# Tuning an antibody interface against ribosomal protein bS20

The target is bacterial small ribosomal subunit protein bS20: MANHKSAKKRARQTIVRNARNTIRRSSVKNAVKKVRLAIEEGNKENASSLLVAAQKQLAKLAKHGVIKRNSAARRTSRLASQVNNI

The starting binder is an antibody Fv: VH: QVHLVQSGSELKKPGASVKVSCKASGYTFTNLIIKWVRQAPGQGLEWMGWINMDTGKPAYAQGFTGRFVFSLDTSVDTAFLEISSLKTEDTGIYYCATNDRSLGVYSSGFSRNLGVWGRGTLVTVSS VL: QSVLTQPPSASGTPGQSVNISCSGSSSNGEFLYLYWYQQLPGTAPKLLIYRDDERPSGVPDRFSGSKSDTSASLAISGLRSEDEADYYCATFDTSLGAVLFGGGTKLTVL

Predicted starting complex, target first:
Amino acid sequence: MANHKSAKKRARQTIVRNARNTIRRSSVKNAVKKVRLAIEEGNKENASSLLVAAQKQLAKLAKHGVIKRNSAARRTSRLASQVNNI
Amino acid sequence: QVHLVQSGSELKKPGASVKVSCKASGYTFTNLIIKWVRQAPGQGLEWMGWINMDTGKPAYAQGFTGRFVFSLDTSVDTAFLEISSLKTEDTGIYYCATNDRSLGVYSSGFSRNLGVWGRGTLVTVSS
Amino acid sequence: QSVLTQPPSASGTPGQSVNISCSGSSSNGEFLYLYWYQQLPGTAPKLLIYRDDERPSGVPDRFSGSKSDTSASLAISGLRSEDEADYYCATFDTSLGAVLFGGGTKLTVL
């Protein structure tokens, strides 16, 4: 009986965590897409503002363990370099 | 819709200069950016740089910071490419181009698409 | 540094499909948006595909673009003899501050 209740609790926790992580990944994808579009349109001021938002979302993804911290830093640095060069 | 009309073919000797024109019409917006692209005979497209028609600010690709000068005459909405000290390897077709504003998300002059092209100006440099 | 590589040639027969590849090799940045240009013999280039897979008005839907992390492809279905042209991929290289063109692909329709 205890083993069935523990497995059911772990299954529910996994569903909730996966749903949260899906939302976090989608938020990062959207934020990065906005930066890339602003770079493509040559709008440096808009791209700089959107970069700040993307940095925050990447950091959040790393804080919750979805990606490694050095991966978040590397992706942020690439975007920042692209923004600075427009 | 923007239209770009380029000047006619040029036949030059090495050491001479040439000035290619690109007249823009059919627009009412600001920050029209004229981009220049070279194509040597039988070769691919090569980016040369651009000039902003409103500010007169040019930018040159690497390799085009010497004998190549972008300029403009705003009274006739015309951009110019001048090539000095012509060499035989300068032979090619010189295109002016700009973005199609209808394709940009922000409707800015800085969009990267080359949606509008002139017909090109053939410059032949031979001795 | 930043290079867009295309096969120098491609061929197909009328009614068939062809794919033209474009791949980037750069250590400095990721592949932003891809553009495709068609250059018919003796004419200026024409914008065919923008932002990876979008078509300007007037470009038939038999032209389609796709992109992955390191490569892009132009697909032409229902080949016609008038599709015989040079095709260039392009991107904006943020490290150079310039448009980078691929070397071009000559398409022959046999």
């Amino acid at each position: 009986m205890a083993n069935h209740k523990s497995a059911k609790k772990r299954a529910r926790q996994t569903i909730v965590r996966n749903a949260r992580n899906t939302i976090r990944r989608s938020s990062v994808k959207n934020a990065v897409k906005k930066v890339r579009l602003a770079i493509e349109e040559g709008n440096k001021e808009n791209a700089s503002s959107l970069l700040v938002a993307a940095q925050k979302q990447l950091a959040k993804l790393a804080k919750h363990g979805v990606i490694k911290r050095n991966s978040a830093a590397r992706r942020t640095s690439r975007l920042a370099s692209q923004v600075n060069n427009i | 819709q923007v239209h770009l009309v380029q000047s006619g073919s040029e036949l030059k000797k090495p050491g001479a200069s040439v000035k290619v024109s690109c007249k823009a019409s059919g627009y009412t917006f600001t920050n029209l950016i004229i981009k220049w692209v070279r194509q040597a005979p039988g070769q691919g497209l090569e980016w040369m740089g651009w000039i902003n028609m409103d500010t007169g600010k040019p930018a040159y690709a690497q390799g085009f910071t010497g004998r190549f000068v972008f300029s403009l005459d705003t009274s006739v909405d015309t951009a110019f490419l001048e090539i000095s000290s012509l060499k035989t390897e300068d032979t090619g077709i010189y295109y002016c181009a700009t973005n199609d504003r209808s394709l940009g998300v922000y409707s800015s002059g800085f969009s990267r698409n080359l949606g509008v092209w002139g017909r090109g100006t053939l410059v032949t440099v031979s001795s | 540094q930043s290079v867009l590589t295309q096969p120098p040639s491609a061929s197909g027969t009328p009614g068939q499909s062809v794919n033209i590849s474009c791949s980037g090799s750069s250590s400095n940045g990721e592949f932003l948006y891809l553009y495709w240009y068609q250059q018919l013999p003796g004419t200026a280039p024409k914008l065919l595909i923008y932002r990876d897979d979008e078509r300007p008005s007037g470009v038939p839907d038999r032209f389609s673009g796709s992109k992955s992390d390191t490569s892009a492809s132009l697909a032409i279905s229902g080949l016609r003899s008038e599709d015989e042209a040079d095709y260039y991929c392009a991107t904006f290289d943020t490290s150079l501050g310039a448009v980078l063109f691929g070397g071009g692909t000559k398409l022959t329709v046999l």

The site is largely helical. The light chain meets target Arg36 through Glu41, plus Gln82 and Asn85, while CDR-H3 lies along target Leu37 through Gly42. Binder residues are labelled VH or VL and numbered sequentially along each chain; unlabelled residues are the target's. All structures and outcomes here are computed, so real binding may differ.

## Around Glu40 and Arg36

Taken on its own, VL Y35M is predicted to disfavor binding. In CDR-L1, VL Tyr35 rests against Glu40 and hydrogen-bonds to it. Methionine lacks the hydroxyl, a plausible cause, but the variant yields no reliable structure to check.

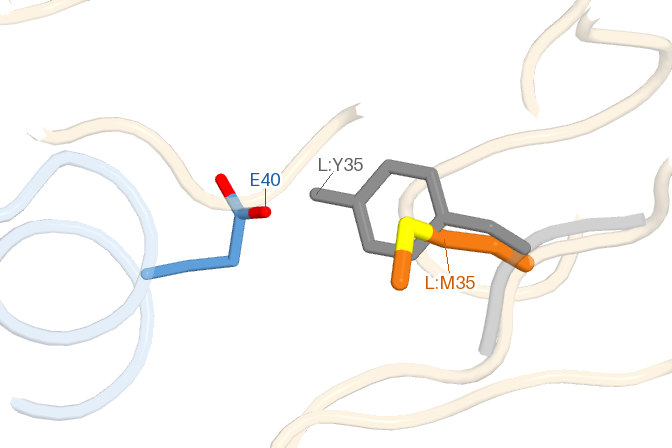
VL Y35M beside Glu40, with the old side chain gray, the new one orange and target residues blue. Dashes in these pictures mark polar contacts in a single prediction; only those that persist from model to model count as bonds in the text.

Judged against the working design, the VH R112Q variant's predicted hold is looser. VH Arg112, in CDR-H3, lies against Glu40 and hydrogen-bonds to its backbone. With glutamine the complex is too uncertain to explain the loss.

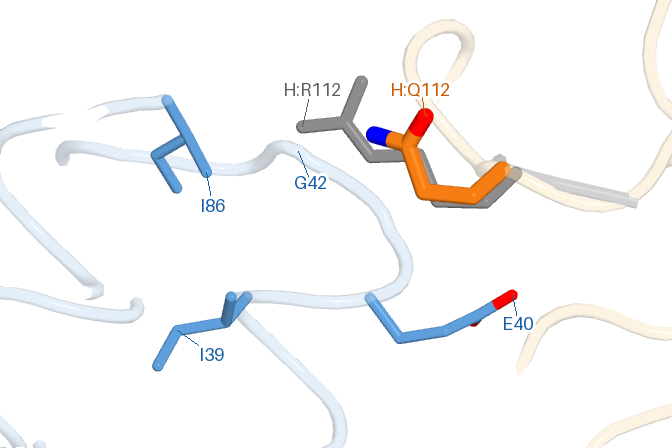
VH R112Q with Ile39, Glu40, Gly42 and Ile86.

Relative to the working design, VL F31A is expected to bind about the same. This CDR-L1 position trades a backbone hydrogen bond to Arg36 for packing on Leu79 and Gln82. Neighboring VL Glu30 moves its salt bridge from Arg36 to Arg75, so gains may offset losses.

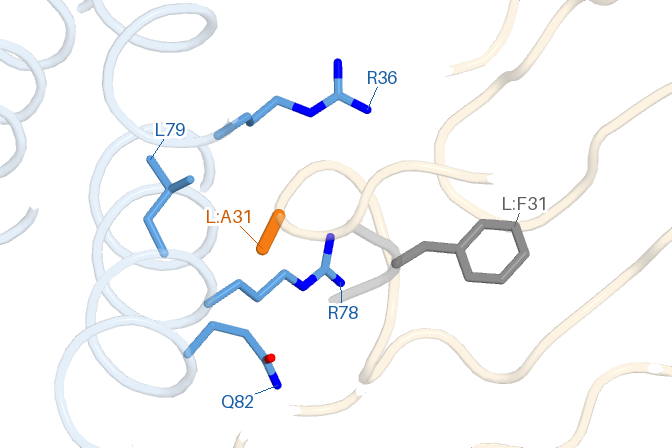
VL F31A near Arg36, Arg78, Leu79 and Gln82, with the old binder laid onto the new pose.

By itself, VH R112A is predicted to favor binding strongly, and it enters the working design. Alanine gives up the Glu40 contacts and the pose shifts: VH Ser111 settles against Glu40, VL Tyr33 against Arg36, and the VL Phe31 backbone bonds to Gln82. Since glutamine fares poorly, small size may be what permits this arrangement.

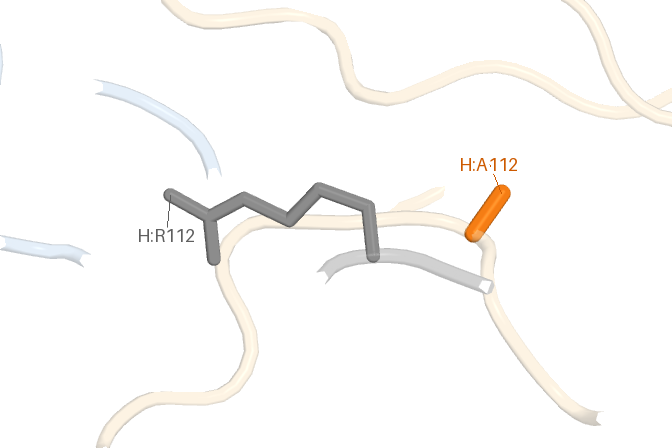
VH R112A, with the old binder laid onto the new pose and no target residue close enough to draw.

## CDR-H3 and the edge of the helix

The VH S111I variant's modelled hold is much looser than the working design's. Where serine packs on Glu40, isoleucine makes a backbone hydrogen bond to it. The pose shifts, separating VH Phe110 from Gly42 and VL Leu32 from Ile39. A bulky, branched side chain seems ill suited here.

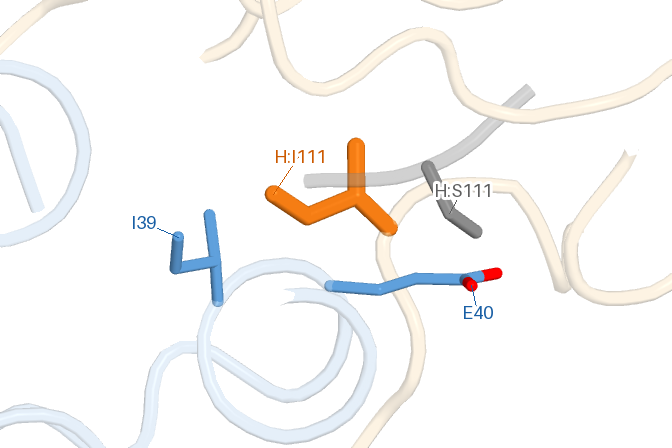
VH S111I with Ile39 and Glu40.

The combination VH F110S + VH S111T + VL E30D is expected to bind worse. VH Phe110 covers Glu40, Gly42 and Ile86, whereas both new VH residues only graze the target. VL Asp30 gains a salt bridge to Arg36. Lost packing may outweigh it, though no single swap can be blamed.

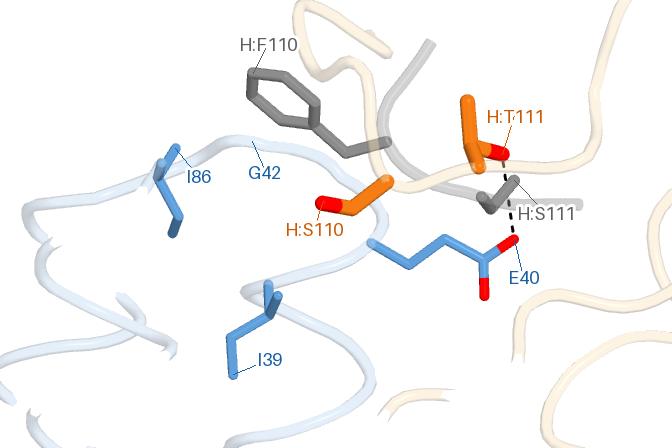
VH F110S + VH S111T with Ile39, Glu40, Gly42 and Ile86.

## The light chain over Leu37

Alone, VL R51M is predicted to disfavor binding sharply. Both side chains pack on Leu37 from CDR-L2, and VH Ser111 even gains a hydrogen bond to Glu40, so the contacts do not explain the drop. Losing positive charge near Glu40 and Glu41 may be responsible.

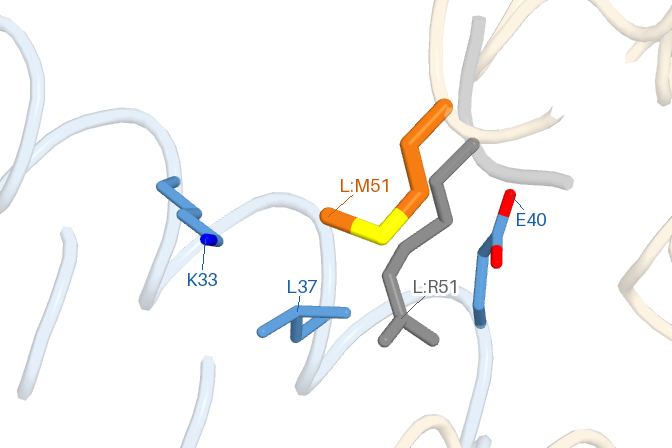
VL R51M with Lys33, Leu37 and Glu40.

Against the working design, the VL Y33F variant's computed hold is firmer, and the swap is kept. The CDR-L1 ring extends its packing from Arg36 and Leu37 to Lys33 and Glu40. VL Glu54 also pairs with Lys33, and VH Ser111 bonds to Glu40. Without its hydroxyl, the ring probably nestles better among these side chains' nonpolar parts.

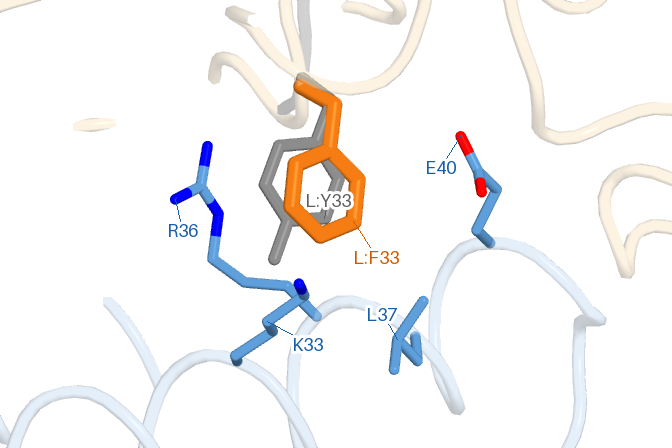
VL Y33F with Lys33, Arg36, Leu37 and Glu40.

## The rim and core of the site

Relative to the working design, VL T94N is expected to bind worse. Threonine and asparagine both pack on Gln82 from CDR-L3, leaving the difference unexplained.

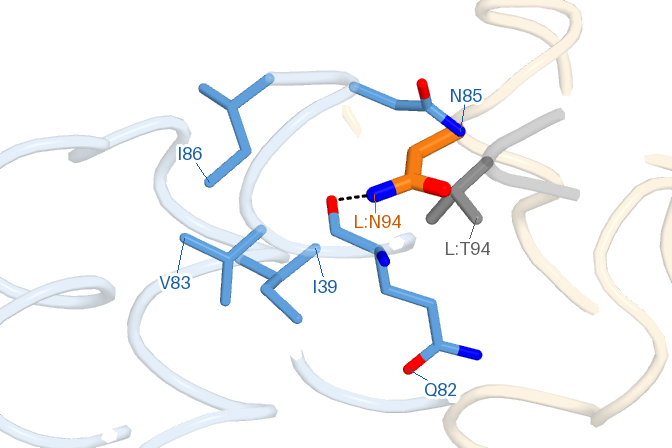
VL T94N with Ile39, Gln82, Val83, Asn85 and Ile86.

On its own, VL E54I appears binding-neutral in the prediction. Isoleucine removes the CDR-L2 salt bridge to Lys33 and makes no lasting contact, while VH Ser111 loses its bond to Glu40. Neither interaction seems essential.

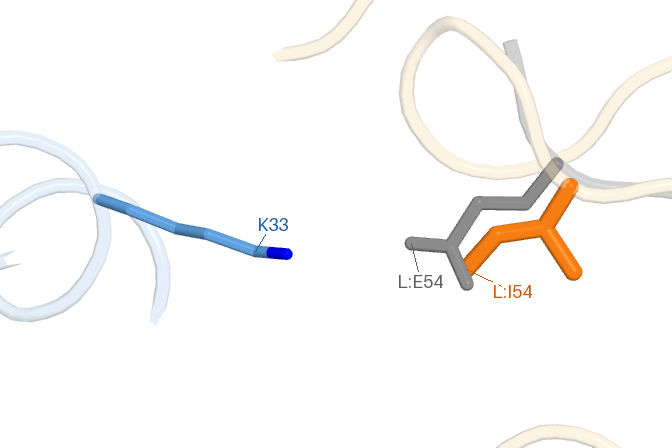
VL E54I beside Lys33.

The VH F110W variant's predicted hold is neither firmer nor looser. Phenylalanine here sits on Gly42; tryptophan instead reaches Ile39, Asn85 and Ile86. Either aromatic ring seems acceptable, and the working design stays unchanged.

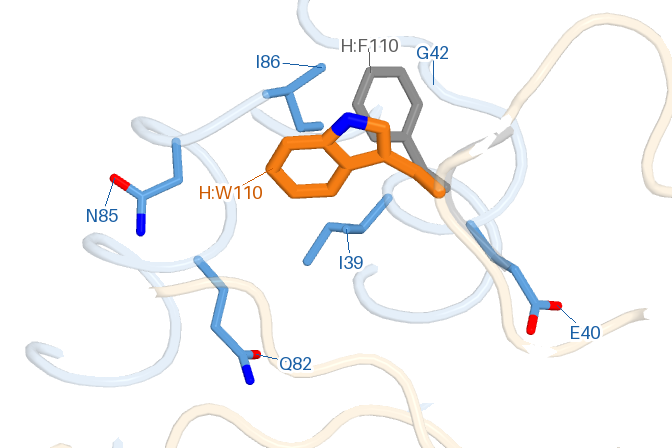
VH F110W with Ile39, Glu40, Gly42, Gln82, Asn85 and Ile86.

Next, VL L32G + VL Y35A + VL D52F is expected to bind far worse. It removes VL Leu32's packing on Arg36, Ile39 and Glu40, VL Tyr35's bond to Glu40, and an acid near Arg36. No dependable pose emerges, and the swaps' effects cannot be separated.

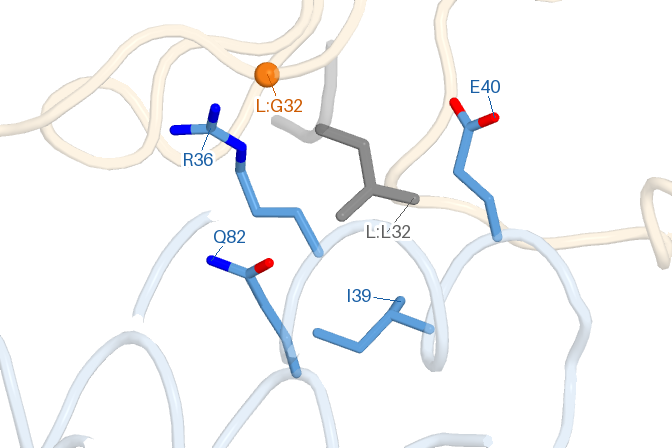
VL L32G with Arg36, Ile39, Glu40 and Gln82.

Taken together, VH V105H + VH S108Y + VL T94Y is predicted to disfavor binding heavily. VH Val105's packing on Glu40 gives way to a glancing touch on Glu41. VH Tyr108 covers Glu41 and Gly42 but loses serine's bond to the Glu40 backbone. VL Tyr94 spreads onto Ile39 and Asn85.

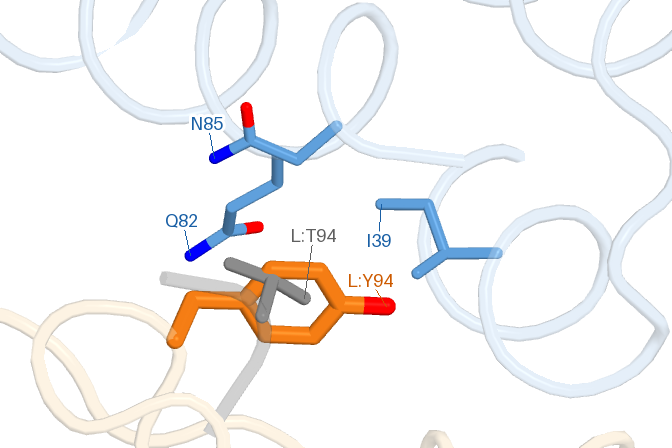
VL T94Y, one of this round's swaps, with Ile39, Gln82 and Asn85.

With VL T94Y alone, the modelled hold is looser than the working design's. Tyrosine again adds Ile39 and Asn85 to the Gln82 contact, but VH Phe110 leaves Gly42 and VL Phe33 leaves Lys33. As asparagine also loses, threonine's compact shape may fit best. The previous round's steeper fall suggests an added cost from its VH swaps.

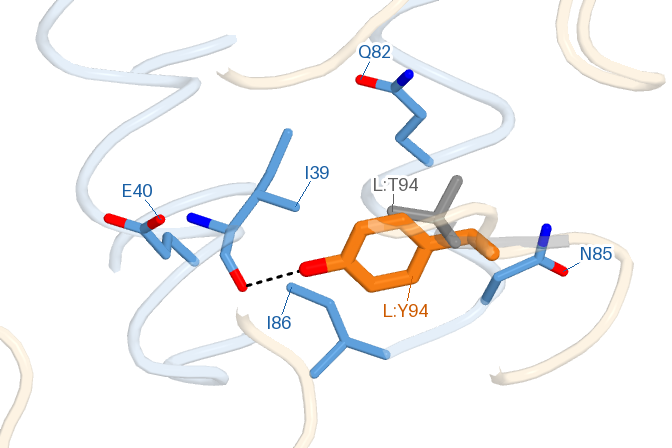
VL T94Y with Ile39, Glu40, Gln82, Asn85 and Ile86.

## CDR-L1 and its partners

Relative to the working design, VH S108G + VL F33Y + VL L34A is expected to bind worse. Glycine forfeits VH Ser108's bond to the Glu40 backbone. The restored VL Tyr33 bonds to the Lys33 backbone but leaves Leu37, while VL position 34 makes no stable contact either way. This fits the earlier preference for phenylalanine without isolating it.

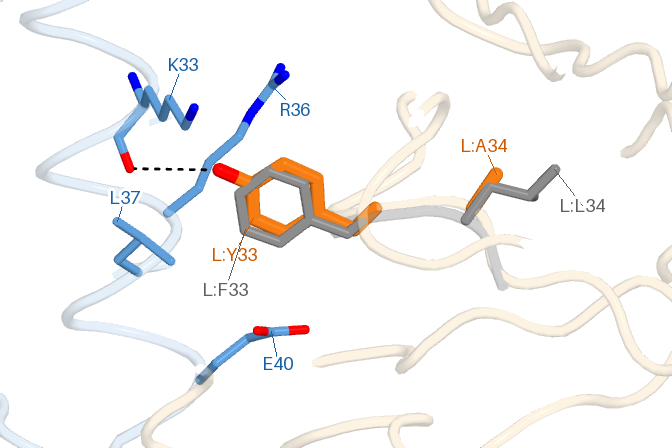
VL F33Y + VL L34A with Lys33, Arg36, Leu37 and Glu40.

By itself, VL G29V is predicted to disfavor binding. Glycine brushes Arg78, and valine makes no persistent contact. Salt bridges form from VL Glu30 to Arg78 and VL Asp52 to Arg36, while VH Val105 and VL Leu32 lose some packing. The net loss has no clear explanation.

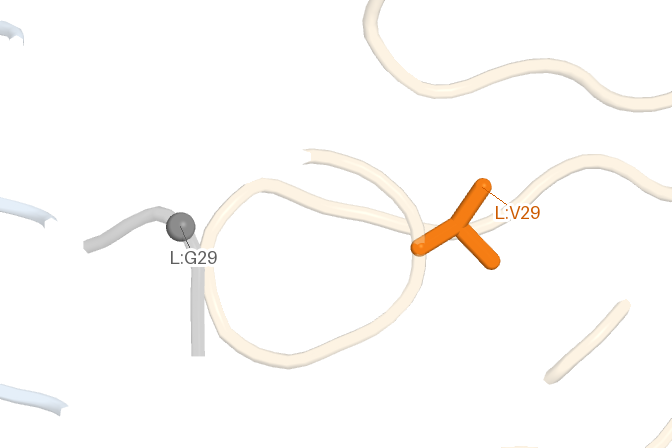
VL G29V, with the old binder laid onto the new pose and no target residue close enough to draw.

The VL F31T variant's computed hold matches the working design's. Phenylalanine only skims Arg36 and Gln82 here; threonine bonds to Arg36 through its backbone, and VL Glu30 pairs with Arg75. As with alanine, the ring appears dispensable.

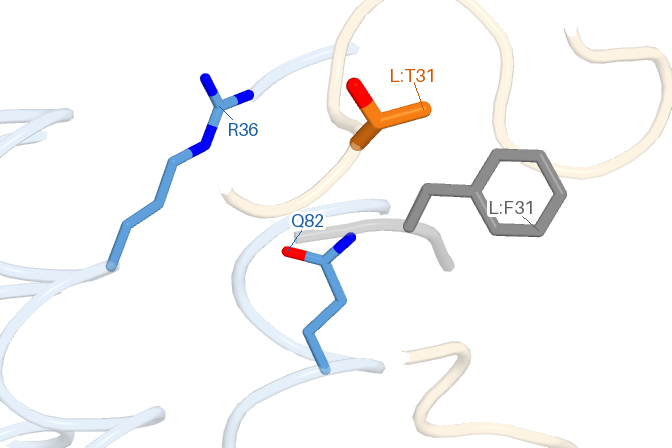
VL F31T with Arg36 and Gln82.

Relative to the working design, VH Y106Q + VL G29I + VL E54Q is expected to bind better and is adopted. VH Gln106 largely gives up tyrosine's packing and backbone bond at Glu41. Neither new VL residue holds a contact, so the Lys33 salt bridge goes. However, the VL Ser26 backbone bonds to Gln82, VL Glu30 pairs with Arg78, and VL Phe31 packs on Arg75. CDR-L1 may be better seated, but no single swap earns the credit, and the Arg78 pairing also appears with VL G29V.

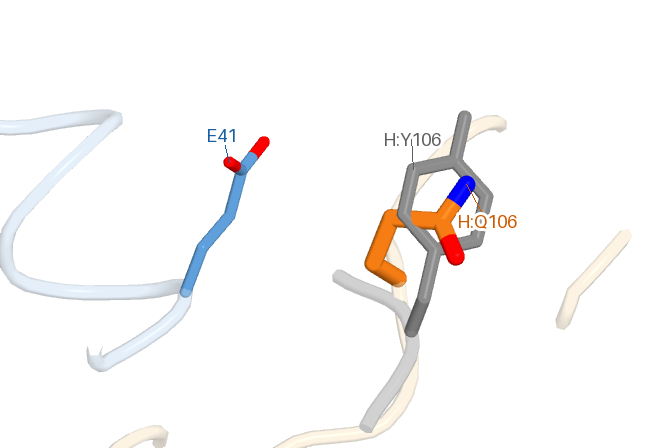
VH Y106Q beside Glu41.

## What the target asks of a binder

The best design carries VH Y106Q + VH R112A + VL G29I + VL Y33F + VL E54Q. Its interface is confidently modelled, and its predicted binding is far better than the starting design's.

Its sequence is: VH: QVHLVQSGSELKKPGASVKVSCKASGYTFTNLIIKWVRQAPGQGLEWMGWINMDTGKPAYAQGFTGRFVFSLDTSVDTAFLEISSLKTEDTGIYYCATNDRSLGVQSSGFSANLGVWGRGTLVTVSS VL: QSVLTQPPSASGTPGQSVNISCSGSSSNIEFLFLYWYQQLPGTAPKLLIYRDDQRPSGVPDRFSGSKSDTSASLAISGLRSEDEADYYCATFDTSLGAVLFGGGTKLTVL

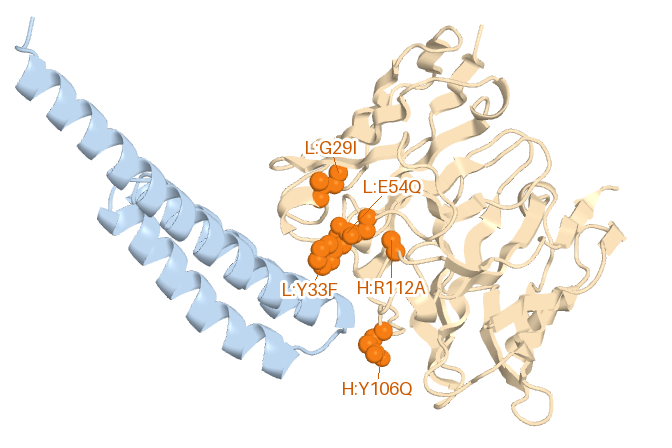
The final complex, with the target pale blue, the binder pale orange and side chains that differ from the start as orange spheres.

The predictions favor an interface centered on Glu40, with hydroxyl donors at VL Tyr35, VH Ser108 and VH Ser111, and positive charge at VL Arg51. They favor nonpolar packing around it: VL Phe33 over Arg36 and Leu37, VL Leu32 on Ile39, and an aromatic ring at VH position 110 near Ile86. Evidence for VH Ser108 and VL Leu32 comes only from combined swaps.

Compact VL Thr94 suits Gln82 and Asn85, and alanine is preferred at VH position 112, away from direct contact. Acidic VL Glu30 and VL Asp52 meet Arg78 and Arg36, although extra salt bridges do not reliably help. VL positions 31 and 54 tolerate change.

The predictions argue against bulk at VH positions 111 and 112 or VL position 94, and against losing VL Tyr35's hydroxyl or VL Arg51's charge.